# Editing a nanobody against HPr

The target is the phosphocarrier protein HPr from Carboxydocella.

Target sequence: MVQQTAAVKNPTGLHARPAALLIQAASRFKADIRLAKGEKEVDARSLMGILTLTARPGDILTVKASGEDAAQAVATITTLVQSPLDEM

Starting nanobody, numbered sequentially along the chain: DVQLQASGGGSVQAGGSLRLSCVASQNVLAFLEMGWYRQVPGSQRERVALIENRRIEYAGSVEGRFTISRDNAKNSIYLQMNNLKPEDSAVYYCRAVLLRSYWGQGTQVTVSS

In silico complex, binder last:
């Protein structure tokens, strides 16, 4: 299990389009990737799951992954969470 | 926000070697793709080497002579260029891809006979 925290940087949080971008990136990996906020933990490939987090700018998420490419998956997803996704 | 800085170019005799470096301002492990491209004046940029997740690809003209590698601790990728030929002379650029492409400034490689 590899994990890292990331602060949400996107000005509008993780609504449908930013969530879709995260899912697109997550789909490049074989690892099982999870996003957590507090006690909630969801599948990084689940649109409804990500939306359920209600992540807002400044919220701290934990990115978790397990599998053969977990280190790269965590690095990629934490970088995207910390990116201005509305502009990408 | 992503910055790439390429270095290591120079002049070398045919048959010689050079090692190019590209340092990223962010974790290189995070990029979906990184690679090296080259361009001679009047031509389009051509791909030389690519590293994508666990896959490495080379242009046929450099395969067996060039090696791309990644050093996550130094946030860098490298291009080891062996048995250089005059036709390898070009400006070399590094590229990183996340949701868009980012390019370094070029570094000149000149191979003389």
């Amino acid at each position: 299990m590899v994990q890292q925290t990331a602060a949400v940087k996107n000005p509008t949080g993780l609504h449908a389009r930013p969530a879709a971008l995260l899912i697109q990136a997550a789909s490049r990996f074989k690892a099982d990737i999870r996003l957590a906020k507090g006690e909630k933990e969801v599948d990084a490939r689940s649109l409804m799951g990500i939306l359920t987090l209600t992540a807002r700018p400044g919220d701290i998420l934990t990115v978790k992954a397990s599998g053969e490419d977990a280190a790269q998956a965590v690095a990629t997803i934490t970088t995207l969470v910390q990116s201005p996704l509305d502009e990408m | 926000d992503v910055q790439l800085q390429a270095s290591g170019g120079g002049s070398v005799q045919a048959g010689g070697s050079l090692r190019l470096s590209c340092v990223a301002s962010q974790n290189v492990l995070a990029f979906l793709e990184m690679g090296w491209y080259r361009q001679v004046p009047g031509s389009q940029r051509e791909r030389v080497a690519l590293i994508e997740n666990r896959r490495i690809e080379y242009a046929g003209s450099v395969e067996g002579r060039f090696t791309i590698s990644r050093d996550n601790a130094k946030n860098s990728i490298y291009l080891q260029m062996n048995n250089l030929k005059p036709e390898d002379s070009a400006v070399y650029y590094c590229r990183a891809v996340l949701l868009r492409s980012y390019w370094g400034q070029g570094t000149q490689v000149t191979v003389s006979s």

All structures and effects on binding are computed, not measured, and reflect how a structure prediction model judges the interface.

## N27Y+L29A+F31Y

With N27Y+L29A+F31Y, predicted affinity is much lower. In the starting design's CDR1, L29 rests on target A71, Q72 and A75, N27 grazes target A75, and the F31 backbone hydrogen-bonds to target Q72. Alanine probably gives up packing while the tyrosines add bulk, but the mutant has no reliable pose to confirm this.

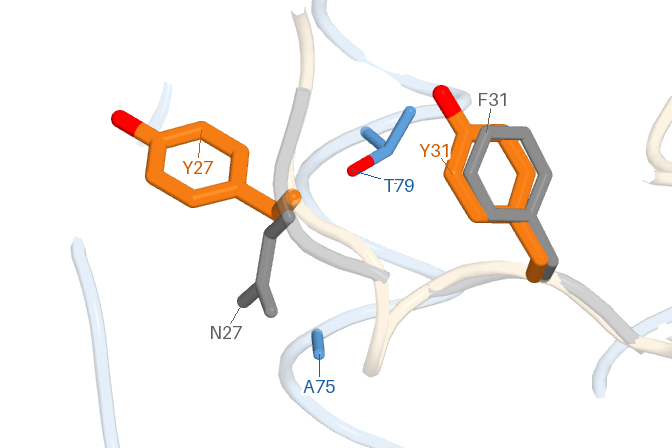
N27Y and F31Y overlaid on the earlier pose near target A75 and T79, with old side chains gray, new ones orange and target residues blue. Here and below, any dashes link polar atoms that lie close in one sampled model; the text goes by what most predictions agree on, which may be fewer bonds.

## L29M+R54K+L98V

The L29M+R54K+L98V mutant is predicted to bind worse. Besides altering the CDR1 contact, these conservative edits affect R54 in CDR2, which forms a salt bridge with target E68, and L98 in CDR3, which lies against target L80. Valine may fall short of L80, though the binding mode becomes uncertain and no single edit can be blamed.

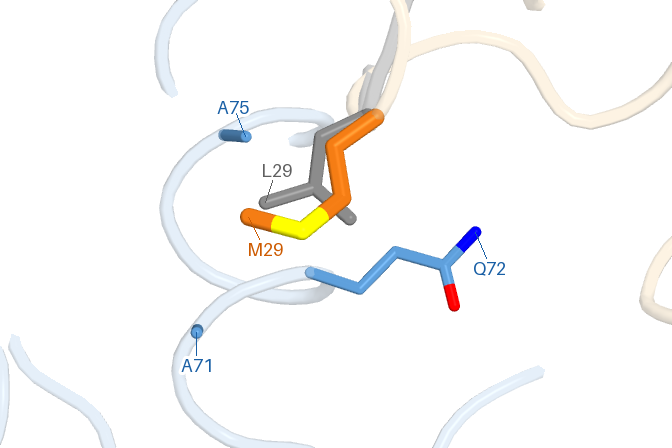
L29M beside target A71, Q72 and A75.

## F31G+L32G+L99N

The calculation strongly disfavors F31G+L32G+L99N. In the baseline, binder L32 sits against target R28 and F29, and binder L99 meets the hydrophobic target residues L21, L80 and M88. Glycines remove side chains and can loosen a loop, while asparagine is a poor partner for nonpolar surface. Either could explain why the model cannot place this mutant with confidence.

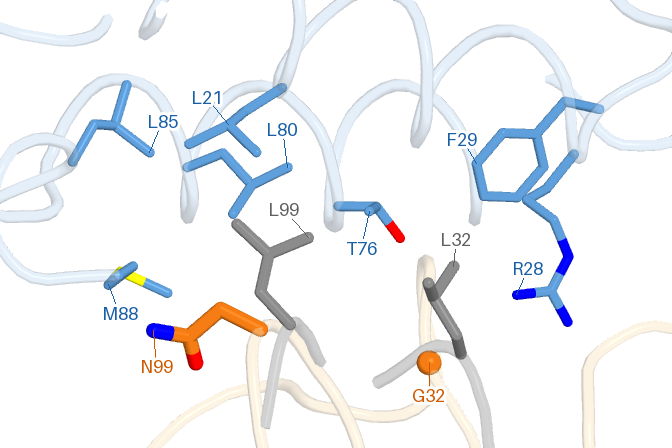
L99N and L32G overlaid on the earlier pose, with target L21, R28, F29, L80 and M88.

## E52T+R54T+L99F

Predicted affinity is far lower for E52T+R54T+L99F. The threonines remove the binder's charges facing target R28, which E52 only brushes, and target E68. Phenylalanine keeps position 99 hydrophobic but substitutes a rigid ring for leucine's branched tip. No dependable pose emerges to separate these effects.

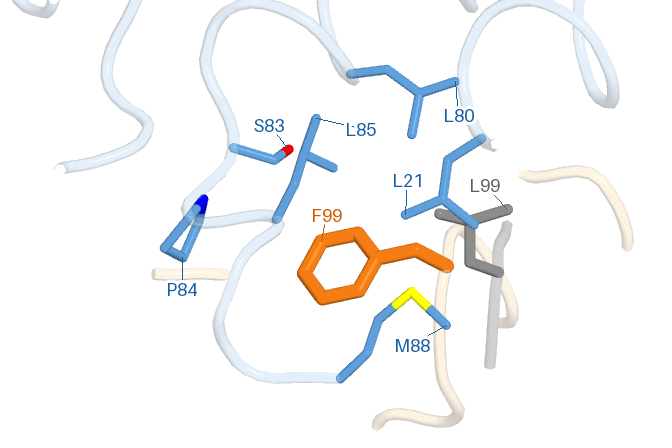
L99F among target L21, L80, L85 and M88.

## M34V

M34V is predicted to bind better and becomes the baseline. Neither methionine nor valine at this CDR1 position makes steady contact with the target, so contacts do not explain the gain. The β-branched valine may support the preceding loop from within the nanobody.

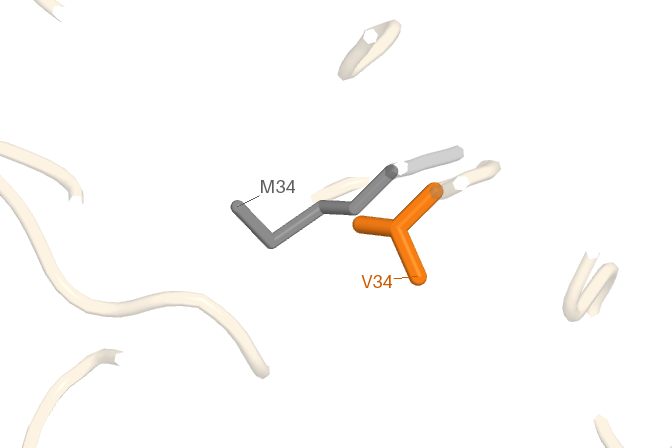
M34V, with no target residue close enough to be drawn.

## L98R

L98R is predicted to bind much worse, and its placement on the target is unresolved. This lone edit swaps the leucine lying against target L80 for a long, charged side chain. Covering a hydrophobic surface with arginine probably costs both packing and hydration, suggesting that binder position 98 should stay nonpolar.

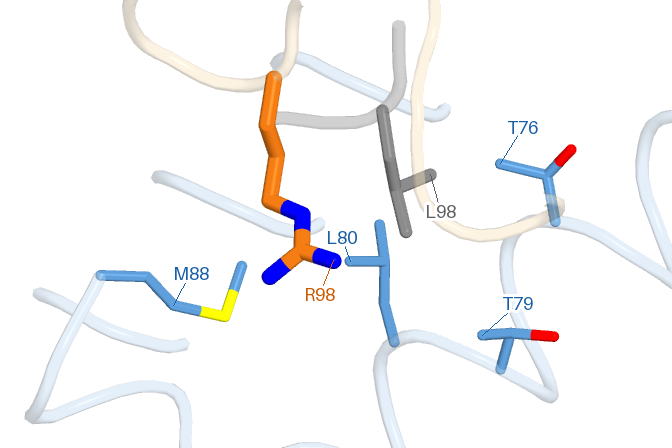
L98R near target T76, T79, L80 and M88.

## R54T+V97Y+L99V

The calculation favors R54T+V97Y+L99V, and all three edits join M34V in the baseline. T54 gives up arginine's packing and salt bridge with target E68, so that pairing is dispensable here. Y97 lightly touches target R28, where valine had no steady contact. V99 keeps target L21 and M88 but loses L80.

Elsewhere, binder L32 gains packing on target A25, and binder L98 on target T79. The loops may be settling more closely onto the helices, but the credit cannot be divided among the edits.

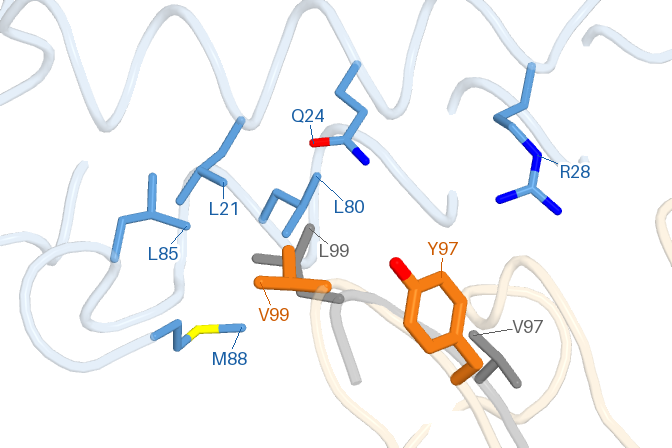
L99V and V97Y with target L21, R28, L80 and M88.

## F31Y+L32F+N53R

For F31Y+L32F+N53R, predicted affinity is much lower. Baseline L32 nestles among target A25, R28, F29 and T76, and N53 hydrogen-bonds to target D69. Arginine might seem a natural partner for that aspartate, yet the mutant finds no convincing pose. Every edit enlarges a side chain, so crowding is a plausible cause.

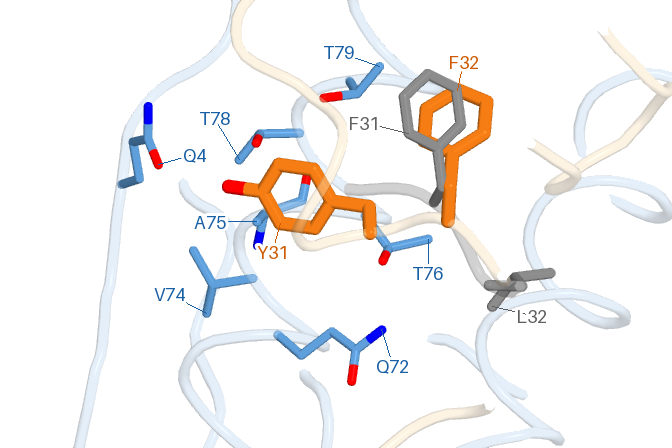
L32F and F31Y overlaid on the earlier pose, near target Q72, A75, T76 and T79.

## L29S+Y97S+R100S

The L29S+Y97S+R100S mutant is predicted to bind far worse. Serines replace the leucine that covers target Q72 and A75, the tyrosine near target R28, and the arginine that skims target E87 and M88. Such short side chains probably leave too little contact surface, although the resulting geometry is uncertain.

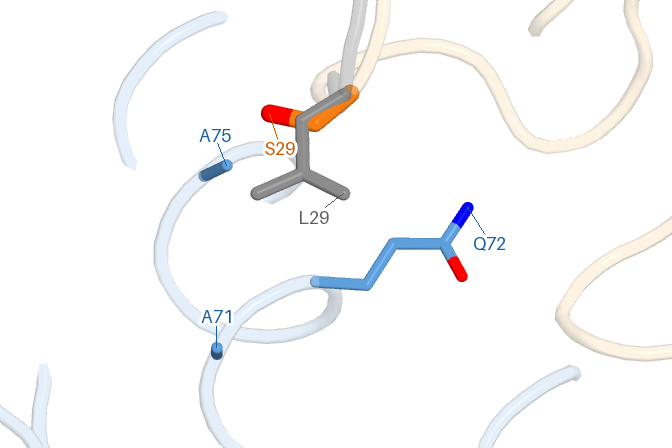
L29S overlaid on the earlier pose, facing target A71, Q72 and A75.

## L29D

L29D alone is strongly disfavored by the calculation. Where leucine lies firmly against target Q72 and A75, aspartate only grazes them and T76. Binder L98 also loses target T79, and a new hydrogen bond from binder R70 to target Q72 does not compensate. A short, charged side chain appears ill suited to this uncharged stretch of helix.

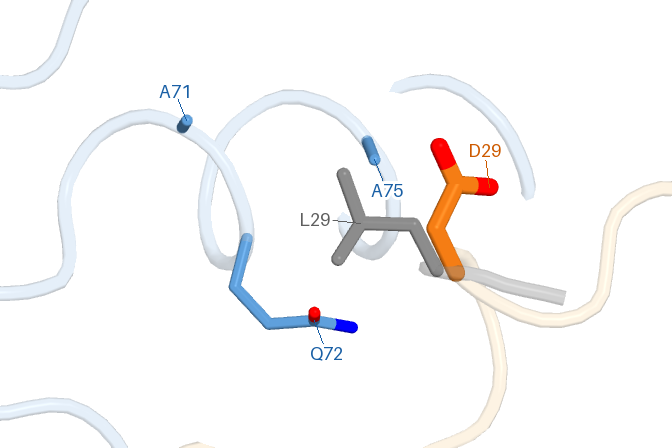
L29D beside target A71, Q72 and A75.

## N53H

With N53H, predicted affinity is far lower and the binding mode is no longer well defined. The edit replaces the small amide that hydrogen-bonds to target D69 with a ring. Histidine can also donate a hydrogen bond, so its size or shape is the likelier difficulty for this CDR2 position.

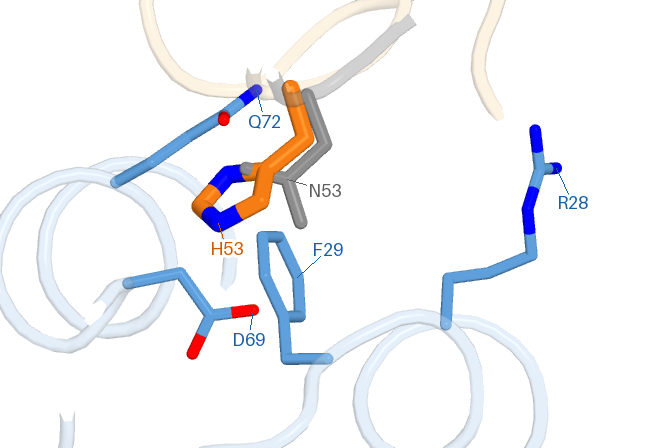
N53H overlaid on the earlier pose, with target R28, F29, D69 and Q72.

## A30L+Y97F+R100I

The calculation strongly disfavors A30L+Y97F+R100I, giving it no trustworthy pose. Binder A30 fits against target A75 and T79, close enough for its backbone to hydrogen-bond to target T76. Leucine could push that backbone away. The other edits remove polar groups near target R28 and E87, so the cause remains open.

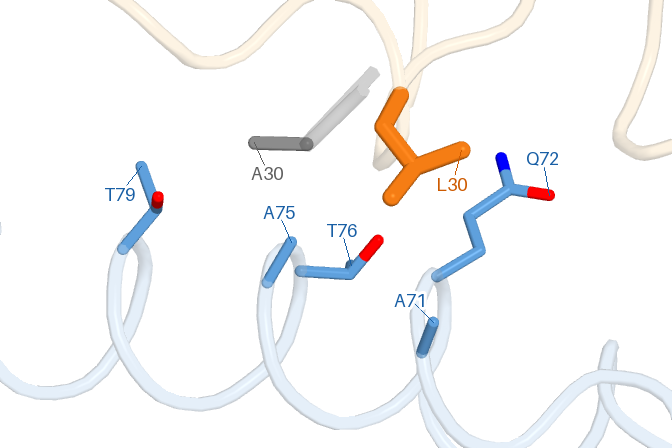
A30L overlaid on the earlier pose, against target A75, T76 and T79.

## L29T

L29T is predicted to bind worse. Like aspartate, threonine makes only glancing contact with target Q72, A75 and T76, but the loss is smaller. The comparison suggests that a short side chain is costly at binder position 29 and that a negative charge adds to the cost.

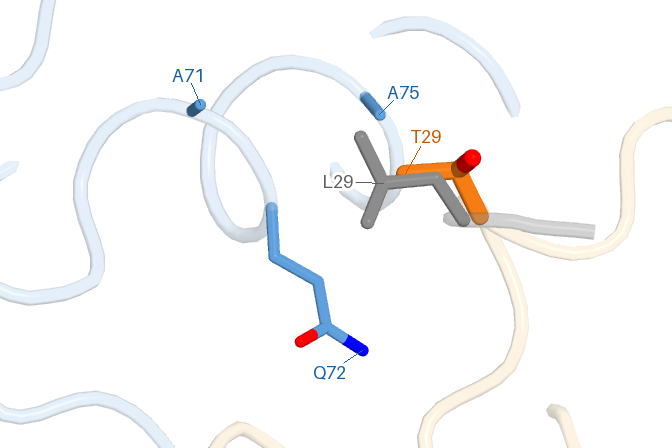
L29T next to target A71, Q72 and A75.

## L29Q+N53S+V99L

Predicted affinity is higher for L29Q+N53S+V99L, which becomes the baseline. Q29 preserves the packing on target Q72 and A75, suggesting that a polar residue can serve here if it has enough reach. S53 trades the hydrogen bond to target D69 for light contact with D69 and Q72.

The restored L99 keeps target L21 and M88, regains L80 and adds Q24, while binder L98 loses target T79. Fuller coverage of the hydrophobic patch is a plausible source of the gain, but no mutant isolates it.

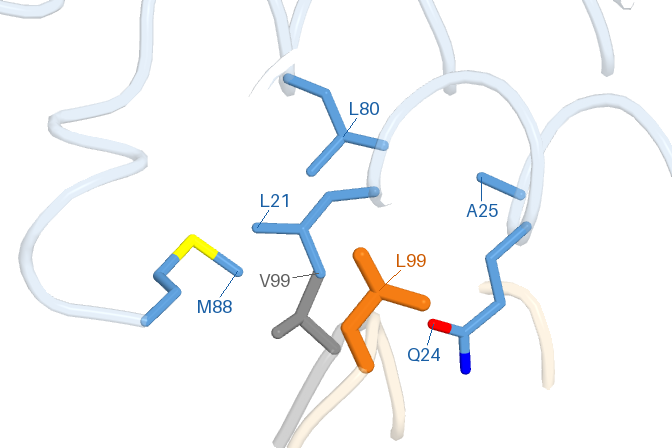
V99L among target L21, Q24, L80 and M88.

## F31L+E52I+S53D

F31L+E52I+S53D is predicted to bind much worse. In this baseline, binder E52 forms a salt bridge with target R28, which isoleucine cannot make. D53 would bring a negative charge near target D69, and L31 might reshape the backbone that bonds to target Q72. These remain possibilities, since the mutant cannot be positioned reliably.

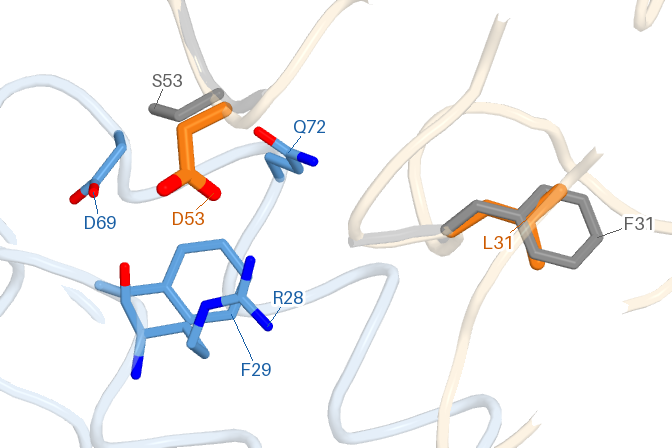
S53D and F31L overlaid on the earlier pose, with target R28, F29, D69 and Q72.

## Q29Y+S53H+L99W

Q29Y+S53H+L99W is strongly disfavored by the calculation. Y29 lies on target A71 and Q72, with a backbone hydrogen bond to Q72, while binder F31 loses its own bond to that residue. H53 meets target F29 and hydrogen-bonds to D69, and binder L98 regains target T79.

W99 keeps target L80 but leaves L21, Q24 and M88 for S83, P84 and L85. The larger rings seem to win new contacts by displacing ones that matter more.

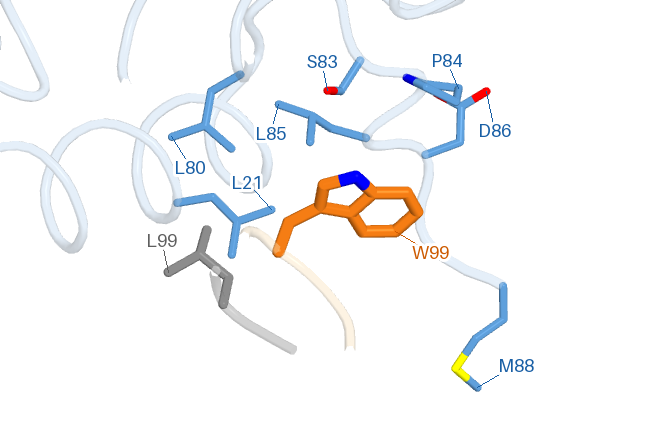
L99W with target L21, L80, S83, P84, L85 and M88.

## What the target asks of a binder

The best design carries L29Q+M34V+N53S+R54T+V97Y, with position 99 back at leucine. It is predicted to bind far better than the starting nanobody, and its modelled interface is confident.

Final sequence: DVQLQASGGGSVQAGGSLRLSCVASQNVQAFLEVGWYRQVPGSQRERVALIESTRIEYAGSVEGRFTISRDNAKNSIYLQMNNLKPEDSAVYYCRAYLLRSYWGQGTQVTVSS

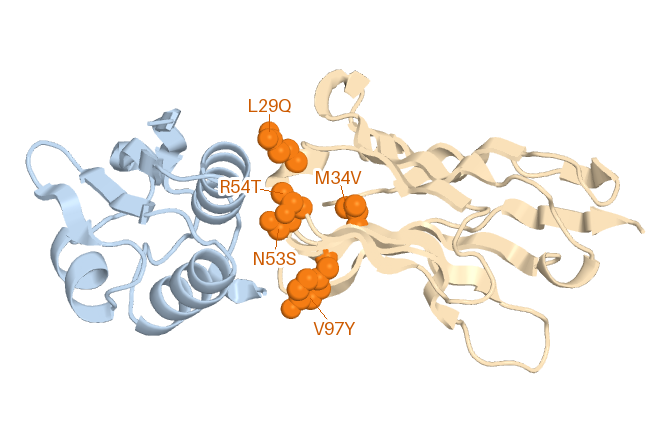
The final complex, with the target pale blue, the binder pale orange and side chains that differ from the start as orange spheres.

The predictions favor a close fit of CDR1 along the target helix bearing Q72, A75, T76 and T79. Binder position 29 suits an uncharged side chain with the reach of leucine or glutamine. A30 and F31 supply backbone hydrogen bonds to target T76 and Q72, and L32 covers target R28, F29 and T76. These three are best retained, although they were changed only alongside other edits. Behind the loop, valine is preferred to methionine at binder position 34.

In CDR3, the predictions favor medium-sized aliphatic side chains: L98 on target L80, and L99 across target L21, Q24, L80 and M88. The acidic binder residues E33 and E52 pair with target R28, while position 53 suits a small, neutral residue. The salt bridge to target E68 can be spared.

The clearest things to avoid are aspartate or threonine at binder position 29, histidine at 53 and arginine at 98, each disfavored on its own. Combinations that put aromatic rings at 29, 32 or 99 are also predicted to bind much worse.